# Mutating a nanobody against molybdopterin-guanine dinucleotide biosynthesis protein B

Target sequence: MAWAGSYQVSFLKVIAVVGHKKSGKTRLTTMLIKSLRDMGFRVASAKHVHHANFSIDQSGKDSWKHGEAGANPNIIISPNEVTVIWRNRGINSMDELLNLVGEDIDFLVLEGFYRLIKQYKEAIKIVLVKDKEEVADIEGDAFATFEDIDRSEIIKLPEQYPQLLKIILQPSSSR

Starting nanobody (VHH): QVQLVESGGGLVQPGRSLRLSCAASGYTFGRRFSAWYRQAPGKQRELVASIAGINYIIYADSVKGRFTISRDNGKNTVYLQMNSLKPEDTAVYYCNVGWNGYWGQGTQVTVSS

This is the structural model for those sequences.
Amino acid sequence: MAWAGSYQVSFLKVIAVVGHKKSGKTRLTTMLIKSLRDMGFRVASAKHVHHANFSIDQSGKDSWKHGEAGANPNIIISPNEVTVIWRNRGINSMDELLNLVGEDIDFLVLEGFYRLIKQYKEAIKIVLVKDKEEVADIEGDAFATFEDIDRSEIIKLPEQYPQLLKIILQPSSSR
Amino acid sequence: QVQLVESGGGLVQPGRSLRLSCAASGYTFGRRFSAWYRQAPGKQRELVASIAGINYIIYADSVKGRFTISRDNGKNTVYLQMNSLKPEDTAVYYCNVGWNGYWGQGTQVTVSS
Repeated sequence: MAWAGSYQVSFLKVIAVVGHKKSGKTRLTTMLIKSLRDMGFRVASAKHVHHANFSIDQSGKDSWKHGEAGANPNIIISPNEVTVIWRNRGINSMDELLNLVGEDIDFLVLEGFYRLIKQYKEAIKIVLVKDKEEVADIEGDAFATFEDIDRSEIIKLPEQYPQLLKIILQPSSSR
Repeated sequence: QVQLVESGGGLVQPGRSLRLSCAASGYTFGRRFSAWYRQAPGKQRELVASIAGINYIIYADSVKGRFTISRDNGKNTVYLQMNSLKPEDTAVYYCNVGWNGYWGQGTQVTVSS
């Protein structure tokens, strides 16, 4: 059976949270997910982890043993969740990532993925900075910080979070 | 394929009302983003109103208090109720869905004495 891997999700908004390590990406990402869920949106998320030896599964568990025996994918099903683990498989395009998301999602919130989102102009790119000089280094649609930086071009979090949310939810200007 | 059909436009006198409808096929409004835009001759297309989520609604300042966006998910239709129409509201009105910008072909609204 041929798997139809074409991208079919055309109605979701992609929000990317990017920045250096310890800039607060996970903190902002979870704030966004909760806010959008509270507004009634269906929200998916993805996180890019750079660790070469990272695995969500744990050595010694039964599911880990399946993978070590060569199962790929291996699937874990509990009453409330399904986990699918593909090993030795990369995501190299936004289309590949979007194909994982499914059809009934309003927002996809990305933690990281700067390389993939650079060329994806439909995404809203929020850059978390740790100092004011980083504004010149990374292209983005909004700049924000959890640090004590007093610059008008940088949204201060958490105090000015509503301003950031307004940018994310603003409909496109005409033209 | 997404198709949007706007209706309800026409010629009306100032102070009157019109109700625009946008019916969709290949797209279910639900709680998804949808919007009304308008474009007058020689001007940029501008947002009139949008609705998303449970009830996240935005209006342009020029129409706030006079226009109301709404949706009927049973009919898979989005509406724009336009009250107290002014000559400045004359434009082609477009339905927009999806943050990626699917558009209908538009419906003309003309407000003139």

The target was molybdopterin-guanine dinucleotide biosynthesis protein B from the TACK group of archaea. Its site offered a hydrophobic patch (Met39, Phe41, Leu169) to the binder's CDR2, Phe11 to CDR1 and CDR3, and a charged edge (Arg42, Asp104) to CDR1. The target's C-terminal tail lay against the binder's framework.

All structures and binding effects were computed with a model rather than measured. Numbering runs sequentially along each chain and follows no antibody scheme.

## Step 1: Tyr56Gly

Binder Tyr56, in CDR2, rested against target Met39 and Leu169. Glycine here was predicted to destabilize the complex severely, and the starting design remained the baseline. The variant could not be placed reliably, probably because removing the ring uncovered the hydrophobic patch and loosened the loop.

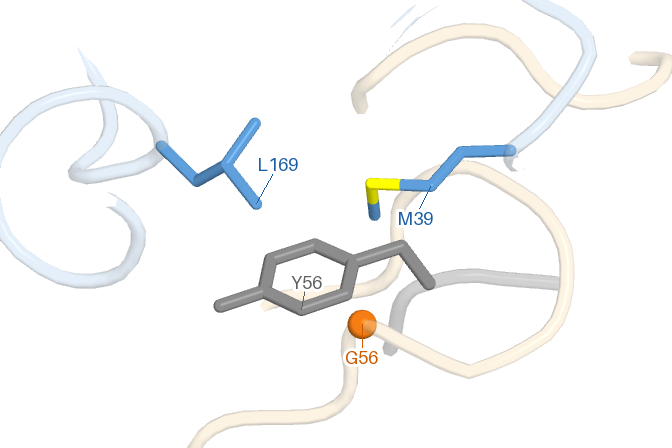
Tyr56Gly, with the old side chain in gray, the new residue in orange, and target Met39 and Leu169 in blue. Here and below, any dashes link polar atoms that lie close in one sampled model; the text counts only contacts that most of the models share.

## Step 2: Arg31Thr

In CDR1, Arg31 only grazed target Gly40 and Phe41. The threonine variant outperformed the baseline in silico and replaced it.

Thr31 settled against target Gly40, while binder framework residues Arg45 and Leu47 gained backbone hydrogen bonds to target Arg175 and Ser173, respectively. A short, neutral side chain may suit the neighborhood of target Arg42 better than a long, positive one, though that does not explain the gains along the tail.

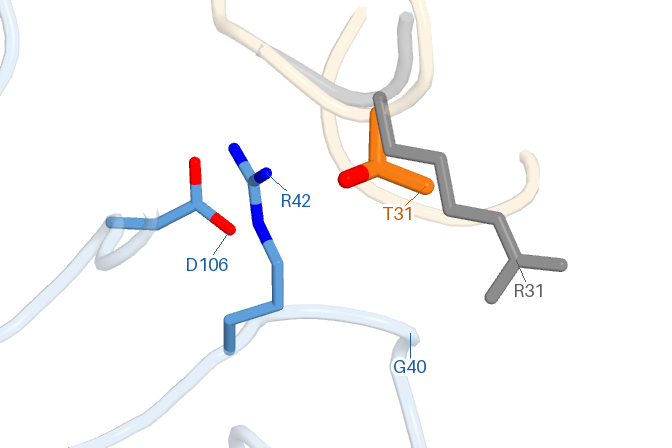
Arg31Thr with target Gly40, Arg42 and Asp106.

## Step 3: Arg32Lys/Tyr56Phe

CDR1 Arg32 formed a salt bridge with target Asp104, close to the like charge of target Arg42, and binder Tyr56 covered target Met39 and Leu169. Predicted binding was much weaker, and the pair was dropped. No dependable binding mode emerged. The arginine's guanidinium group, the tyrosine's hydroxyl or both may have mattered.

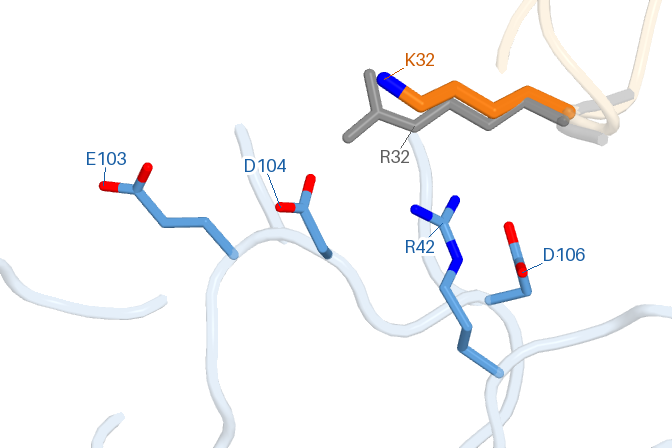
Arg32Lys with target Arg42, Glu103, Asp104 and Asp106.

## Step 4: Ala52Pro/Tyr56Glu

Within CDR2, Ala52 touched target Phe41, and Tyr56 lay on target Met39 and Leu169. This variant underperformed badly in silico and was discarded. Its position on the target was uncertain. Proline could have distorted the loop, and glutamate would put charge against a nonpolar surface, but the two effects were not separated.

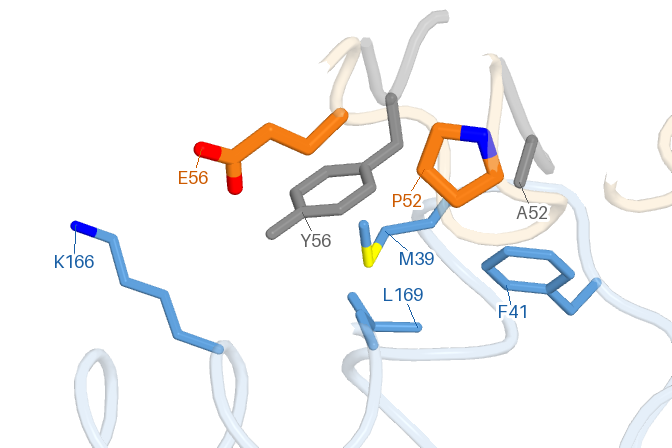
Ala52Pro/Tyr56Glu laid onto the earlier design's pose, with target Met39, Phe41, Lys166 and Leu169.

## Step 5: Tyr56Phe

This mutation removed only the hydroxyl from the binder ring lying on target Met39 and Leu169. Predicted binding weakened, so tyrosine stayed.

Phenylalanine kept both contacts, but binder Thr31 lost its contact with target Gly40. The hydroxyl may help position the loop, although the contacts showed no specific partner for it. Since the loss was smaller than in step 3, Arg32Lys had probably contributed there.

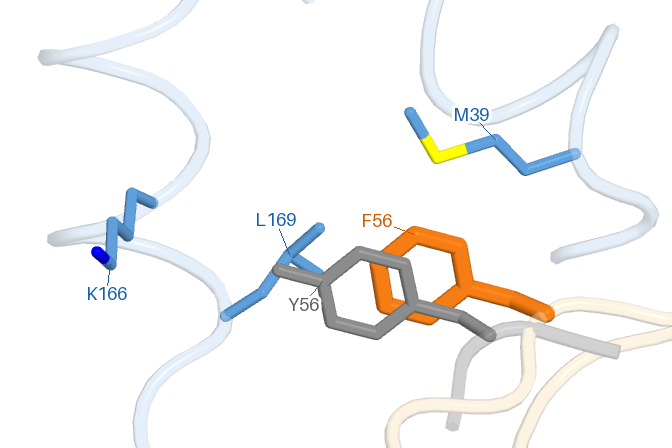
Tyr56Phe with target Met39, Lys166 and Leu169.

## Step 6: Ser50Asn

CDR2 Ser50 made glancing contact with target Pro171. Asparagine was predicted to destabilize the complex and was not kept.

Its own contact with the proline was just as marginal, while binder Ile58 lost touch with that residue and binder Arg45 and Leu47 lost their backbone hydrogen bonds to the tail. The larger amide may have nudged the tail away.

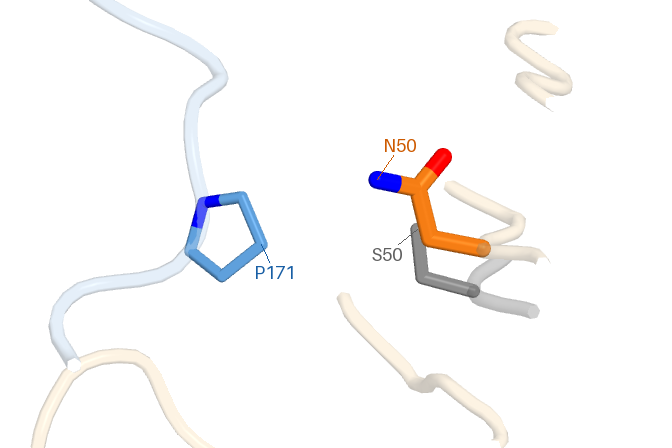
Ser50Asn with target Pro171.

## Step 7: Ser50Pro/Tyr102Gln

Binder Ser50 brushed target Pro171, and CDR3 Tyr102 leaned on target Tyr7 and Phe11. With both replaced, predicted binding was about the same, and the baseline stood.

The nanobody docked differently, with Pro50 against target Leu169 and Gln102 lacking a lasting partner. Given that rearrangement, the tie said little about either mutation in the original orientation.

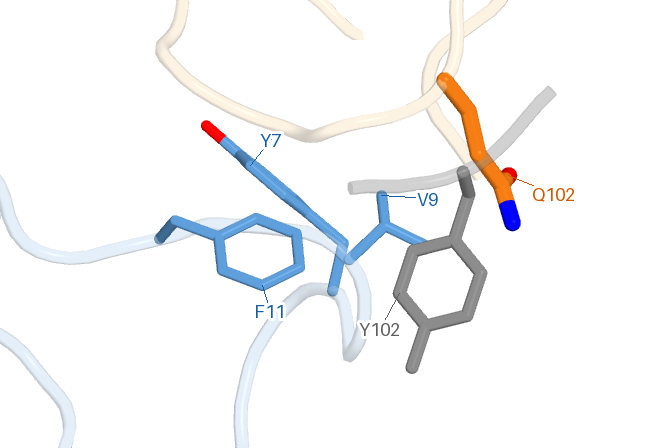
Tyr102Gln with target Tyr7, Val9 and Phe11.

## Step 8: Ala52Met/Ile54Arg

In CDR2, Ala52 met target Phe41, while Ile54 lay over target Met39 and Gly40 and shared a backbone hydrogen bond with that methionine. Together the mutations were predicted to stabilize the complex, and both entered the baseline.

Met52 reached target Leu169 as well as Phe41. Arg54 preserved the isoleucine's contacts and added a hydrogen bond to the backbone of target Asp38. Elsewhere, binder Asn100 met target Arg175, and binder Thr31 left target Gly40. Fuller hydrophobic packing and the added bond at a helix end could each have helped, but neither mutation was tested alone.

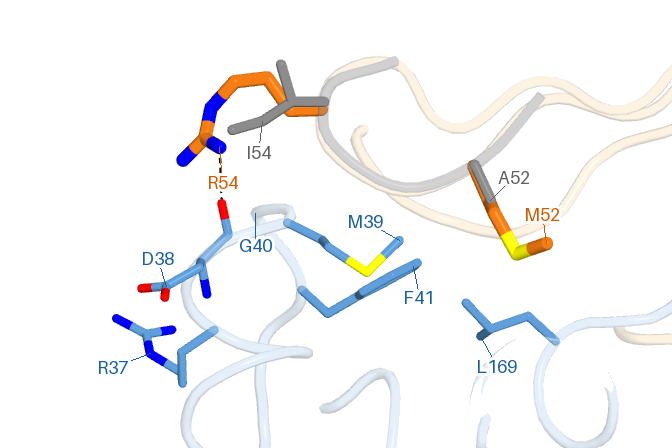
Ala52Met/Ile54Arg with target Arg37, Asp38, Met39, Gly40, Phe41 and Leu169.

## Step 9: Tyr102Thr

CDR3 Tyr102 now rested on target Phe11. The threonine variant roughly matched the baseline in silico and was not adopted.

Thr102 made no persistent target contact. Binder Arg45 and Asn100 stopped packing against target Arg175, and Asn100 lost a hydrogen bond to target Ser172. Apparently neither the ring nor these contacts contributed much.

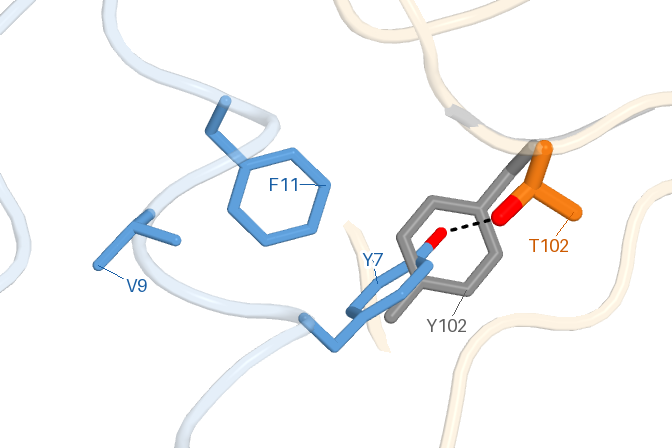
Tyr102Thr with target Tyr7, Val9 and Phe11.

## Step 10: Met52Asp

Binder Met52 spanned target Phe41 and Leu169. With aspartate, predicted binding was far weaker, and methionine was retained.

The nanobody shifted to another orientation, with Asp52 against target Met39. A short carboxylate is costly to bury and cannot replace methionine's nonpolar surface, which likely explains the loss.

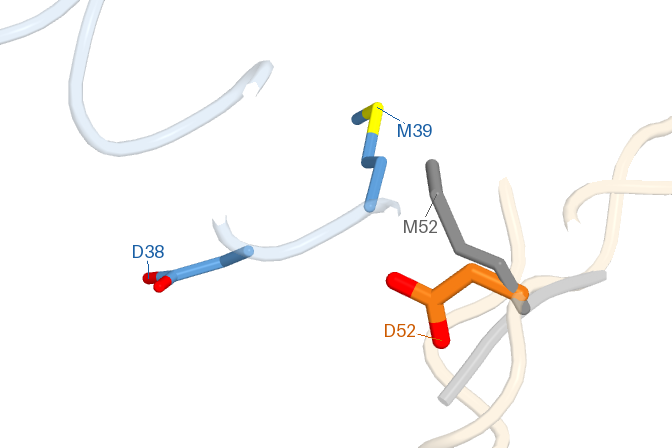
Met52Asp, with the old binder laid onto the new pose beside target Asp38 and Met39.

## Step 11: Tyr56Trp

Binder Tyr56 still covered target Met39 and Leu169. Tryptophan underperformed in silico, leaving the baseline unchanged.

The larger ring kept those contacts and added target Leu165 and Lys166. However, binder Thr31 lost a hydrogen bond to target Asp106, and binder Asn100 parted from target Ser172 and Arg175. The extra bulk or the missing hydroxyl may have disturbed the wider fit despite the added local contact.

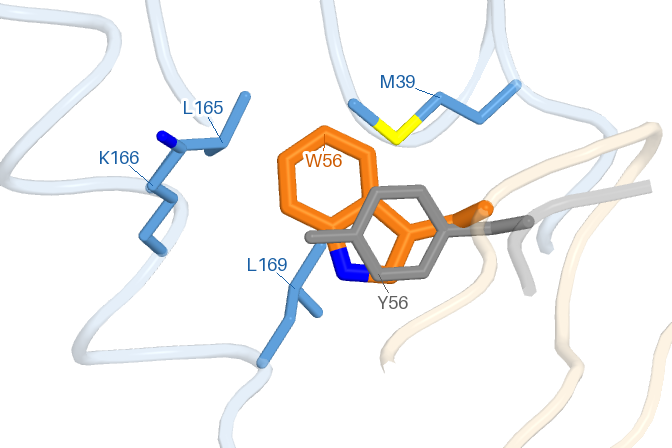
Tyr56Trp with target Met39, Leu165, Lys166 and Leu169.

## Step 12: Tyr27Val

CDR1 Tyr27 sat against target Phe11. Valine was predicted to stabilize the complex greatly, and this variant became the baseline.

Val27 still touched target Phe11, now joined by binder Val97. Binder Val2 reached target Tyr7, and binder Asn96 hydrogen-bonded to target Arg175. In exchange, the binder gave up Arg45's packing against target Arg175, Trp99's contact with target Phe107 and Asn100's bond to target Ser172. The smaller side chain plausibly let the target's N-terminal helix seat more closely.

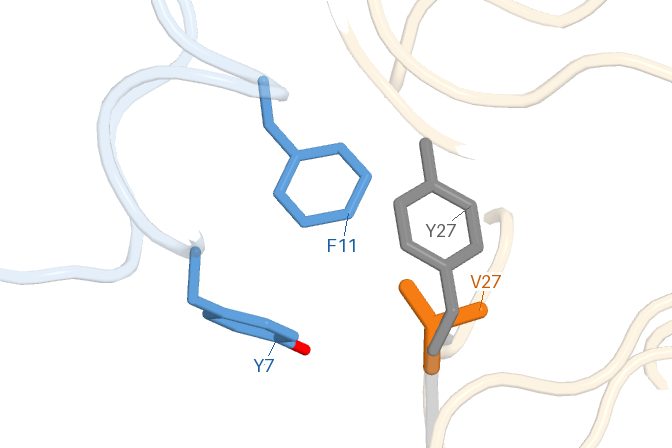
Tyr27Val with target Tyr7 and Phe11.

## Step 13: Arg32Glu/Gly98Arg

Binder Arg32 touched target Phe11 and paired with target Asp104 near Arg42. CDR3 Gly98 lightly contacted target Ser10, Phe11 and Arg175. Predicted binding weakened sharply, and neither mutation was carried forward.

No trustworthy complex was obtained. Glutamate could have turned the salt bridge into repulsion, and arginine may not have fitted in glycine's space; their shares remained unknown.

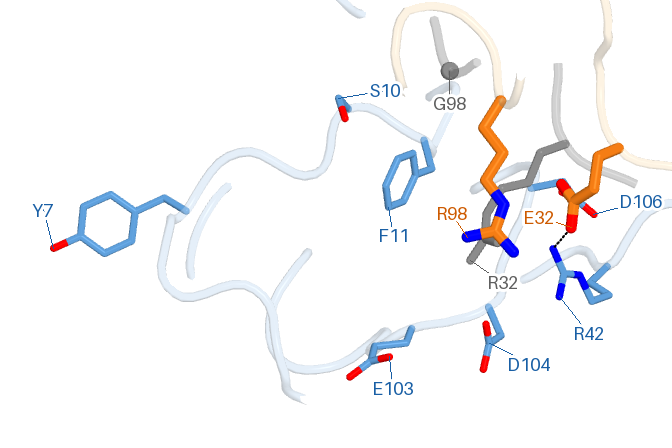
Arg32Glu/Gly98Arg with target Tyr7, Ser10, Phe11, Arg42, Glu103, Asp104 and Asp106.

## Step 14: Asn100Pro/Gly101Asp

In CDR3, the backbone of Asn100 hydrogen-bonded to target Ser10, and Gly101 skimmed target Ser10 and Arg175. The pair was predicted to destabilize the complex strongly and was set aside.

The model found no reliable arrangement. Proline lacks a backbone amide hydrogen and may have disrupted the pairing with target Ser10, while aspartate may have strained a turn that depended on glycine.

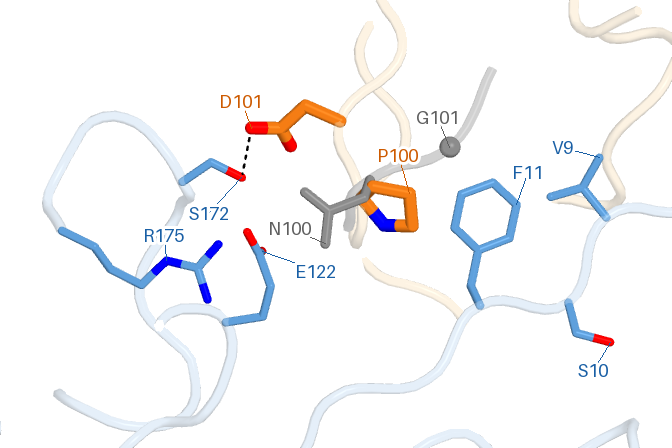
Asn100Pro/Gly101Asp with target Val9, Ser10, Phe11, Glu122, Ser172 and Arg175.

## Step 15: Tyr102Phe

Binder Tyr102 lay against target Phe11. Removing its hydroxyl left predicted binding essentially unchanged, and the baseline kept tyrosine. Phe102 held the same contact, suggesting that the hydroxyl added little.

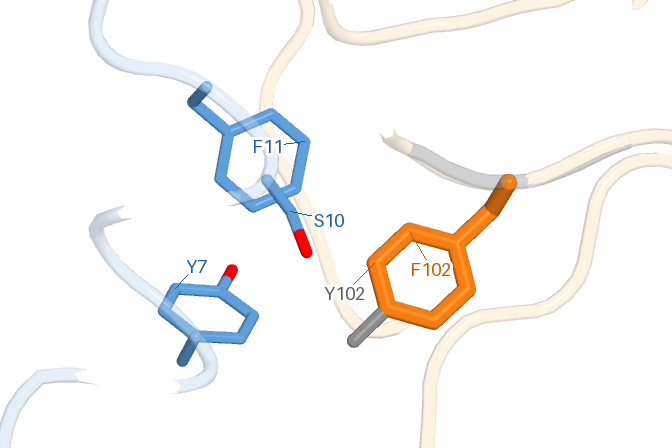
Tyr102Phe with target Tyr7, Ser10 and Phe11.

## Final design: Tyr27Val/Arg31Thr/Ala52Met/Ile54Arg

The best design was the one from step 12. It far outperformed the starting nanobody in silico, and its interface was predicted with confidence.

Final sequence: QVQLVESGGGLVQPGRSLRLSCAASGVTFGTRFSAWYRQAPGKQRELVASIMGRNYIIYADSVKGRFTISRDNGKNTVYLQMNSLKPEDTAVYYCNVGWNGYWGQGTQVTVSS

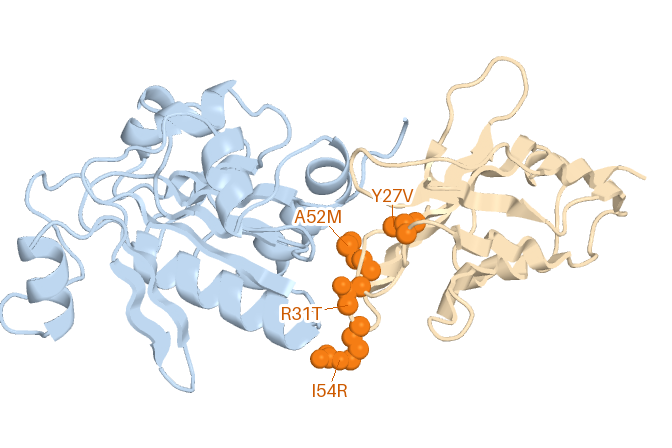
The whole final complex, with the target in pale blue, the binder in pale orange and the side chains that differ from the start as orange spheres.

## What the predictions favored

On the target's Met39, Phe41 and Leu169 patch, the predictions favored well-fitted nonpolar cover from CDR2. That meant methionine at binder position 52, together with an arginine at 54 that bonded to the target backbone. Position 56 preferred tyrosine over glycine, phenylalanine and tryptophan.

In CDR1, they favored compact side chains: hydrophobic valine at 27 beside target Phe11, and polar threonine at 31, which ended up hydrogen-bonded to target Arg42 and Asp106. Binder Arg32's salt bridge to target Asp104 and the CDR3 backbone pairing with target Ser10 looked worth preserving, although that evidence came only from double mutations. Framework backbone bonds to the target's tail accompanied stronger predicted binding, while binder position 102 tolerated every replacement tried.

The predictions argued against acidic residues on the hydrophobic patch, against asparagine at binder position 50 and, less certainly, against replacing the CDR3 glycines or placing proline at binder position 52 or 100.